The target is an ABM domain-containing protein.

Target sequence: MSVCRITTLTMKSKKGADDMVQNYVSTAASKFPEAEQLLQIRADDTTVIAISLYEDYAAMERADAQRNQSIDTNNDIESVDKKVGTVELNHS

Starting antibody Fv, with its heavy chain (HC) and light chain (LC) each numbered sequentially: VH: QVQLQQSGPRLVRPSQTLSLTCAISGDSITAGFYSYSWIRQSPSRGLEWLGRTLVAPYRYNDYAVSVKSRITVNPDTSRNQFTLQLNSVTPEDTALYYCARRNDLSIYYVFEYWGQGTLVTVSS VL: QSALTQPASVSGSPGQSITISCTGTSSDIGDYIQVTWYQQHPDKAPKVLLYNVSKRPSGVSSRFSGSKSGNTASLTISGLQAEDQADYHCSSFAAPANVVFGGGTKLTVL

Structure prediction before any mutation:
Amino acid sequence: MSVCRITTLTMKSKKGADDMVQNYVSTAASKFPEAEQLLQIRADDTTVIAISLYEDYAAMERADAQRNQSIDTNNDIESVDKKVGTVELNHS
Amino acid sequence: QVQLQQSGPRLVRPSQTLSLTCAISGDSITAGFYSYSWIRQSPSRGLEWLGRTLVAPYRYNDYAVSVKSRITVNPDTSRNQFTLQLNSVTPEDTALYYCARRNDLSIYYVFEYWGQGTLVTVSS
Amino acid sequence: QSALTQPASVSGSPGQSITISCTGTSSDIGDYIQVTWYQQHPDKAPKVLLYNVSKRPSGVSSRFSGSKSGNTASLTISGLQAEDQADYHCSSFAAPANVVFGGGTKLTVL
């Protein structure tokens, strides 16, 4: 059963958001090799949304160490929201 | 405030099934991404995680390799509780059994809430 | 068997500092793996003392500090007090499906 994780990051500044997006674009595929899909969305100057798809909950959890470290060590993050759900439709 | 209250028999004979119940108050077991675990403690092995159940957003169970062939953890959403069943027990299963809750949405994995503990003796 | 190795016991006098170690393999306690410390007084359930190596929950004294170097996490208790006499357990998220604990350390305050 596929799962989707949606992480909404509110950054302290536009520069913080710019830097995080640039770093994510350059590193995420290697950091999260089990992700079936990775999307990073710049919603506004200080809001970044990461969407990732995994085969199951266990695959998502194996990504937790890298994800949690990236969030914990980023001082430019003002707040983090996380939602996880089952994928009811995947069309491409 | 969340509280976990345990119940179940304290003496079990070898080869029987150990069954314990953990009732949750102050929150629903279906409140998303809280997983509920059984953890036991013995003088010889210390604390040992046995398994977990996650009810929402979807049902997921996971068990320690050491007990995987003998264990079942079942949620009961209508009674807001979950159970441990450990089959074919031996004296090596004598331990103080705890239930505990972990917030799987947090980036920090912590057992924040624990039951009061149930000492189960396995002997003939 | 515990996946994480702790000393069975440590002791100290009031006012001293003591350190409790917790050692595993790189897959148990290495890079990016979180370590949580629990304090357990007699006849009580474990209580969170430190999480993610060094973070203190609200209400935990700054006398408790944590660190990790290589595959060893350390809990340091400074200004030792009689009420610190307890068992101390380290834990890690060794695999997505498993939590592992150390064997526990009994701290005696002399």

All structures and binding outcomes described here are computed predictions, not measurements.

Before LC Y32→V goes on the order sheet, does it hurt binding to the target?

Prediction: Yes, predicted binding suffers badly. In the starting design, this CDR-L1 tyrosine lies against target A65, Q66 and Q69, all on a helix. With valine, the antibody cannot be placed reliably on the target, so there are no new contacts to inspect. A short, branched side chain probably cannot cover the surface that the ring does. The starting design remains the current lead.

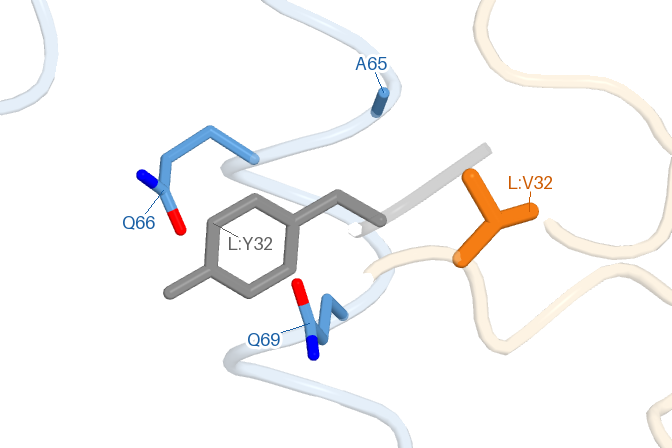
LC Y32→V beside target A65, Q66 and Q69, with the old side chain in gray, the new one in orange and the target's residues in blue. Throughout, dashed lines are the polar contacts of just the one model drawn; the text counts only contacts that most of the models share.

Does HC I107→V improve complementarity at the interface?

Prediction: No, modelled binding worsens. HC I107, in CDR-H3, nestles against target N68, I71 and D72 and makes a backbone hydrogen bond to N68. Valine is only one carbon smaller, yet the variant has no dependable binding mode. That carbon may be needed to fill the space against the helix, and isoleucine stays.

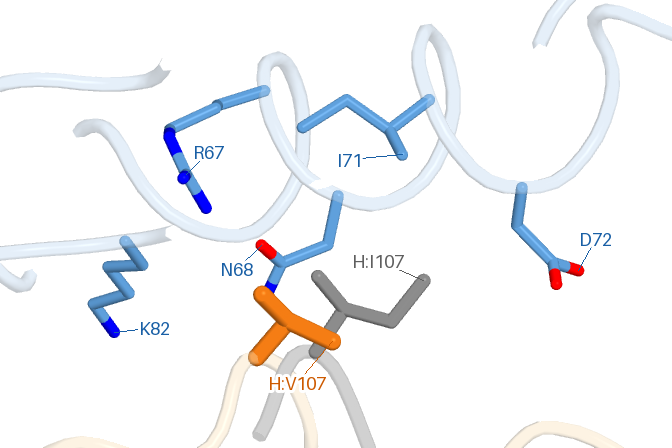
HC I107→V, with target R67, N68, I71, D72 and K82.

Is the interaction with the target likely to be reinforced by LC N52→Y?

Prediction: No, it is expected to be severely undermined. The asparagine, in CDR-L2, hydrogen-bonds to target D72, which also engages HC Y108 and LC K55. How the tyrosine variant sits on the target is uncertain. A bulky ring may be hard to fit into this polar cluster as the starting design arranges it. The mutation is dropped.

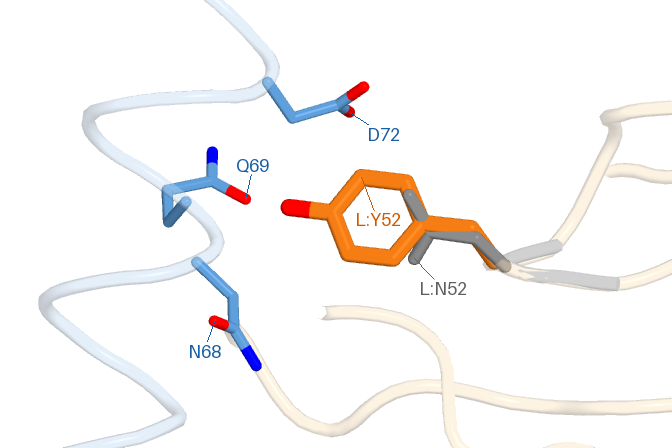
LC N52→Y, with the variant laid onto the earlier design's pose near target N68, Q69 and D72.

Could HC Y58→F cost the binder some of its grip on the target?

Prediction: No, the modelled grip tightens greatly. The CDR-H2 tyrosine rests on target Y57 alone, whereas phenylalanine also reaches target M1, V3, V84 and T86. Burying a hydroxyl without a hydrogen-bond partner is costly, so removing it plausibly lets the ring settle into this largely hydrophobic patch.

The rest of the interface shifts too. LC I33 now meets target Q69 and D72, with a backbone hydrogen bond to Q69. The backbone hydrogen bonds from HC D104 to target K82 and from HC I107 to target N68 disappear, as does the packing of HC Y108 against target D72. This variant becomes the current lead.

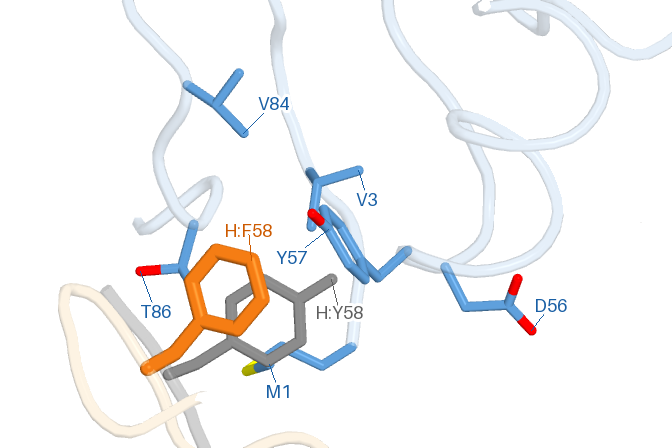
HC Y58→F, with target M1, V3, D56, Y57, V84 and T86.

Does the HC F33→L variant gain or lose affinity compared with the current lead?

Prediction: It gains predicted affinity. In the lead, this CDR-H1 phenylalanine touches target Y57 and V84, while leucine lies against the target's strand residues K82 and V84. HC P57 now contacts target V84 in place of HC F58, and the backbone hydrogen bonds of HC D104 and HC I107 return. Hydrogen bonds from HC D104 to target Y57 and from LC I33 to target Q69 are lost. The smaller hydrophobic side chain may let the neighboring loops seat better. The mutation joins HC Y58→F in the current lead.

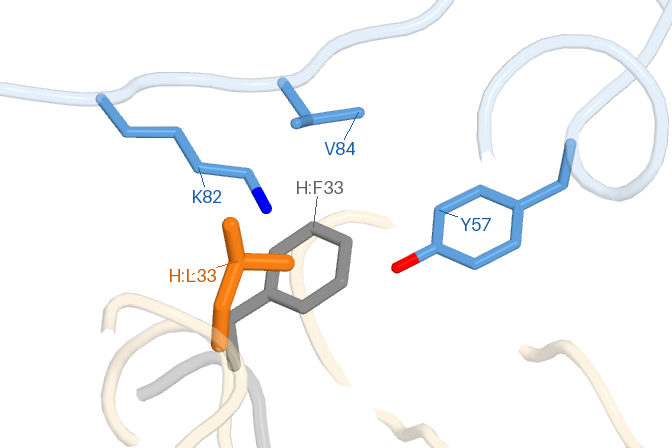
HC F33→L, with target Y57, K82 and V84.

What is the call on HC Y109→V: keep, cut, or indifferent?

Prediction: Indifferent; computed binding is about flat. The CDR-H3 tyrosine hydrogen-bonds to target D64 and N68, and valine makes no lasting contact with the target. Those bonds seem to add little net benefit in this lead, perhaps because water can satisfy the same groups. The current lead keeps its tyrosine.

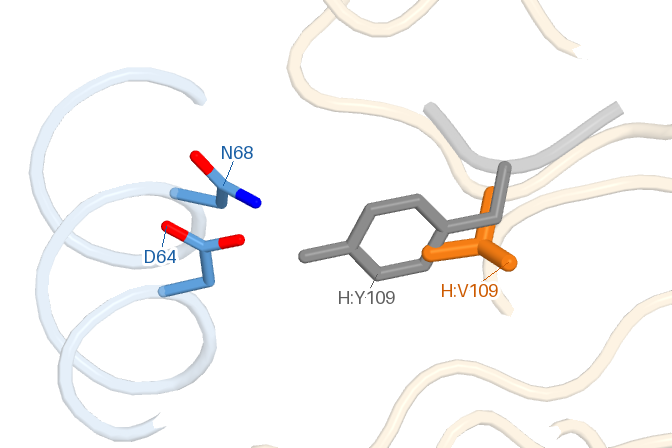
HC Y109→V, with target D64 and N68.

Before LC A97→T is ordered, should we expect it to hurt binding?

Prediction: No, it is modelled as essentially neutral. This CDR-L3 alanine only grazes target E61, and threonine does the same. At the rim of the interface, the added hydroxyl and methyl apparently find nothing to engage or obstruct. The mutation is not carried forward.

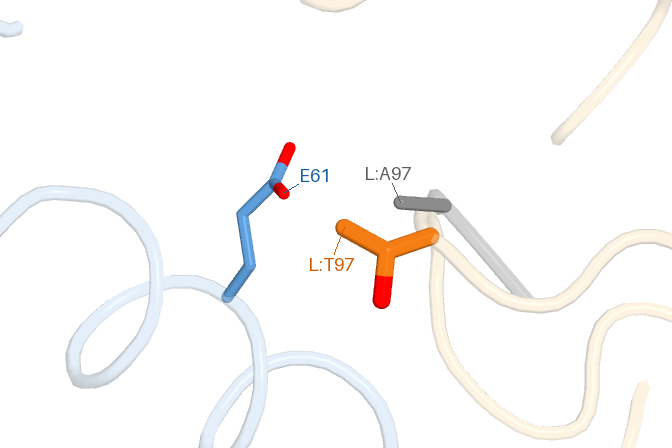
LC A97→T, with target E61.

Does HC F58→S give a better fit to the target?

Prediction: No, predicted binding worsens. In the current lead, the phenylalanine presses against target V3, Y57 and T86. Serine merely brushes T86, and HC L33 also loses its contact with target K82. Together with the tyrosine result, this suggests that the patch favors a side chain that is both large and nonpolar. HC F58 stays.

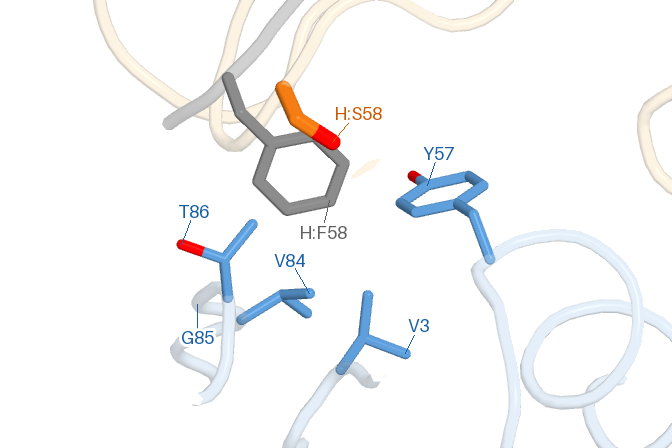
HC F58→S, with target V3, Y57, V84, G85 and T86.

Is LC Q34→K likely to reinforce the interaction?

Prediction: No, the interaction is expected to weaken. The CDR-L1 glutamine makes only glancing contact with target N68. Lysine forms a salt bridge with target D72, and HC F58 picks up target V84, so the contacts alone do not explain the decline. One possibility is that, with LC K55 already paired to target D72, another positive charge does not repay the cost of shedding its water. The current lead is unchanged.

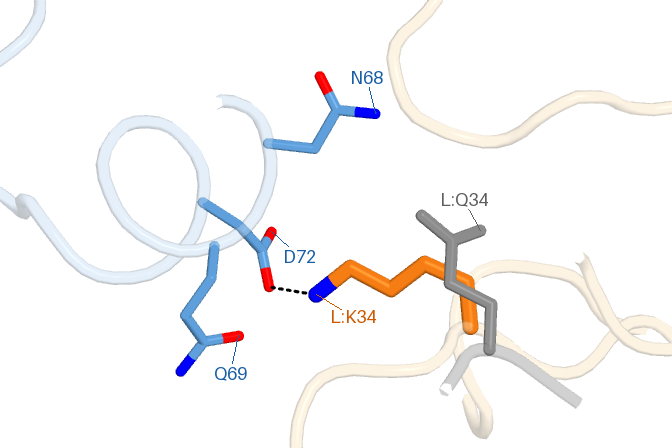
LC Q34→K, with target N68, Q69 and D72.

Could LC I33→D loosen the binder's hold on the target?

Prediction: No, the computed hold tightens. In the current lead, this CDR-L1 isoleucine has no consistent contact with the target. Aspartate sits against target Q69 and hydrogen-bonds to it through both backbone and side chain. Farther away, HC R102 gains a salt bridge with target E61, and HC Y109 gains a hydrogen bond to target K82. A carboxylate is a good acceptor for a glutamine amide, which probably helps, though the distant changes may contribute too. The mutation is carried into the current lead.

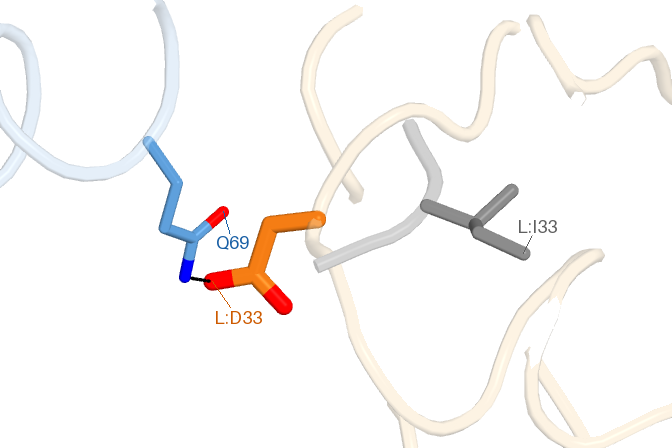
LC I33→D near target Q69, with the old binder laid onto the new pose.

Compared with the current lead, does HC D104→R gain or lose affinity?

Prediction: It loses a great deal of predicted affinity. This CDR-H3 aspartate makes a backbone hydrogen bond to target K82 and lies close to the like charge of target E61. Reversing the charge looks attractive on paper, but the arginine variant yields no trustworthy complex. Arginine may be too long for the space, or may repel target K82 and the binder's own arginines around target E61. Aspartate stays.

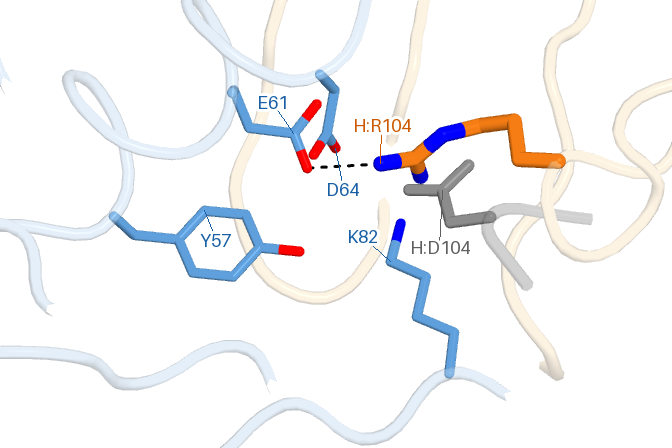
HC D104→R, with target Y57, E61, D64 and K82.

Keep, cut, or indifferent: which is it for HC Y109→N?

Prediction: Cut; modelled binding worsens. The tyrosine now leans on target D64 and hydrogen-bonds to target D64 and K82, while asparagine holds no stable contact. Valine also gives up contact, without penalty, but in an earlier lead. The tyrosine may matter more since LC I33→D, or the site may tolerate a hydrophobic replacement better than a polar one. These variants cannot separate the two explanations.

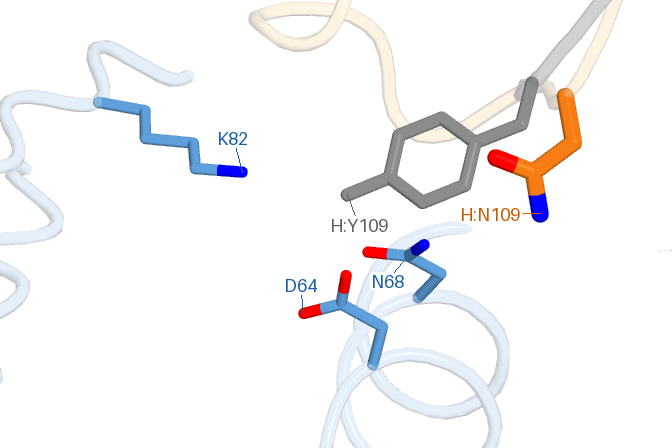
HC Y109→N, with target D64, N68 and K82.

Before LC F93→R joins the order sheet, does it harm binding?

Prediction: Yes, computed binding suffers heavily. The CDR-L3 phenylalanine lies against target D64, whereas arginine hydrogen-bonds to the backbone of target E61. HC I107 loses both its packing and its backbone hydrogen bond with target N68. HC Y108 does gain contact with that asparagine, and HC D62 is no longer close to the like charge of target E61, but these changes evidently do not compensate. The ring may help hold CDR-H3 against the helix, and the current lead retains it.

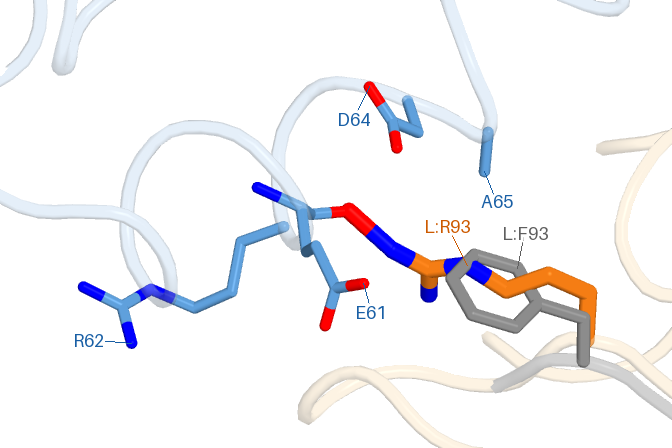
LC F93→R, with target E61, R62, D64 and A65.

Made on the current lead, does LC N52→Y improve complementarity?

Prediction: No, predicted binding is about unchanged. Tyrosine gives up the asparagine's hydrogen bond to target D72, but lies against target Q69 and D72 and hydrogen-bonds to the Q69 backbone, apparently an even trade. The same mutation is very damaging in the starting design, so its effect depends on the surrounding sequence. Which of the intervening mutations makes the difference is unknown. Asparagine stays.

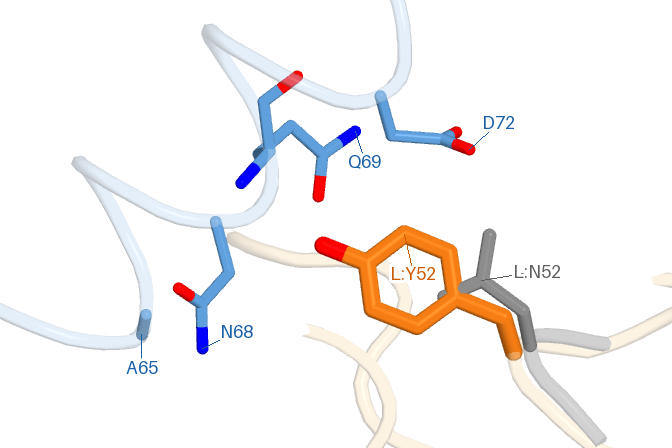
LC N52→Y, with target A65, N68, Q69 and D72.

Is the interaction likely to be strengthened by LC N52→L?

Prediction: No, it is expected to be undermined. Leucine cannot replace the hydrogen bond to target D72 and scarcely reaches that residue. HC Y108 also loses its hydrogen bond and packing there, and LC D33 ends up near the like charge of target D72. Unlike tyrosine in this lead, leucine offers no polar contact in exchange, which may explain the difference. The current lead stands.

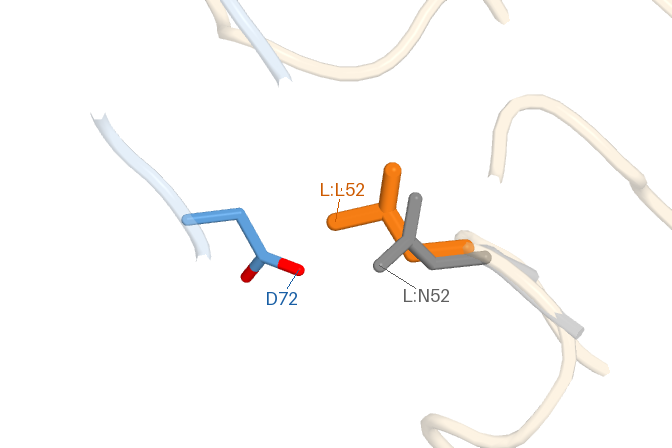
LC N52→L, with target D72.

Could HC D104→Y cost the binder some of its grip?

Prediction: Yes, the modelled grip loosens sharply. Tyrosine keeps the backbone hydrogen bond to target K82, touches target Y57, M60 and E61, and hydrogen-bonds to E61. HC Y109 also gains a hydrogen bond to target N68. However, HC R102 loses its salt bridge with target E61, HC F58 leaves target V3, and HC Y109 no longer packs against target D64. As with arginine, a bulky side chain here probably disturbs its neighbors more than it helps. The mutation is dropped.

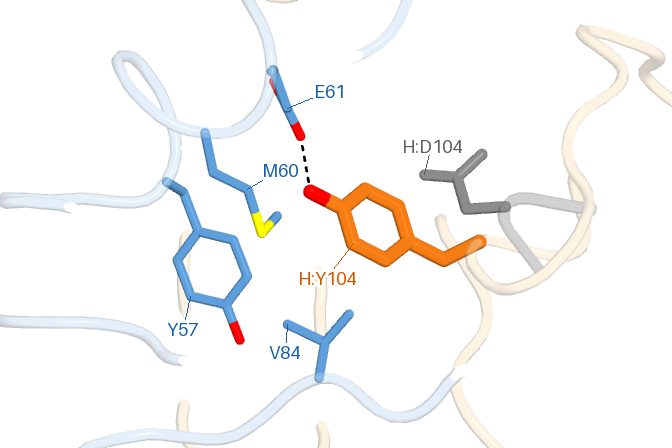
HC D104→Y, with target Y57, M60, E61 and V84.

The best design overall carries HC F33→L/HC Y58→F/LC I33→D. It is predicted to bind far better than the starting design, and its interface is modelled with confidence.

Final sequence: VH: QVQLQQSGPRLVRPSQTLSLTCAISGDSITAGLYSYSWIRQSPSRGLEWLGRTLVAPFRYNDYAVSVKSRITVNPDTSRNQFTLQLNSVTPEDTALYYCARRNDLSIYYVFEYWGQGTLVTVSS VL: QSALTQPASVSGSPGQSITISCTGTSSDIGDYDQVTWYQQHPDKAPKVLLYNVSKRPSGVSSRFSGSKSGNTASLTISGLQAEDQADYHCSSFAAPANVVFGGGTKLTVL

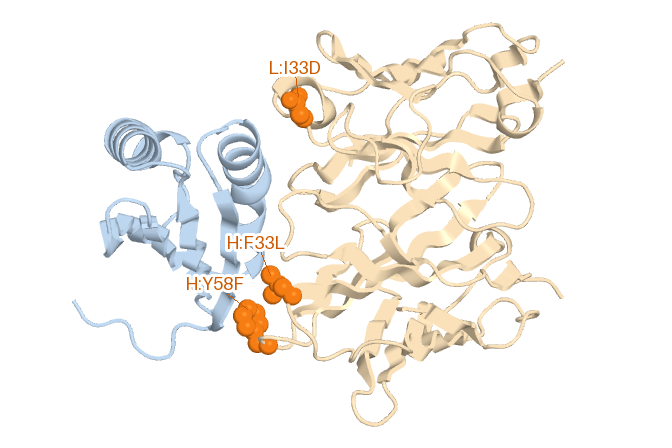
The whole final complex, with the target in pale blue, the binder in pale orange and the side chains that differ from the start as orange spheres.

Against this target, the predictions favor hydrophobic side chains over the patch formed by target V3, Y57, V84, G85 and T86. Phenylalanine suits HC 58 better than tyrosine or serine, and leucine suits HC 33 better than phenylalanine, with HC L54, P57 and Y60 completing the cover. Along the target's helical stretch from D64 to D72, they favor aromatic rings at LC 32 and LC 93, isoleucine at HC 107 and, less firmly, tyrosine at HC 109.

They also favor specific polar partners: LC D33 for target Q69, HC R52 and R102 for target E61, and HC Y108, LC N52 and LC K55 for target D72. HC 104 does best as a small aspartate, despite the like charge nearby.

The predictions argue against bulk at HC 104, shrinking LC Y32, HC F58 or HC I107, positive charge at LC 34 or LC 93, and a side chain that cannot hydrogen-bond at LC 52.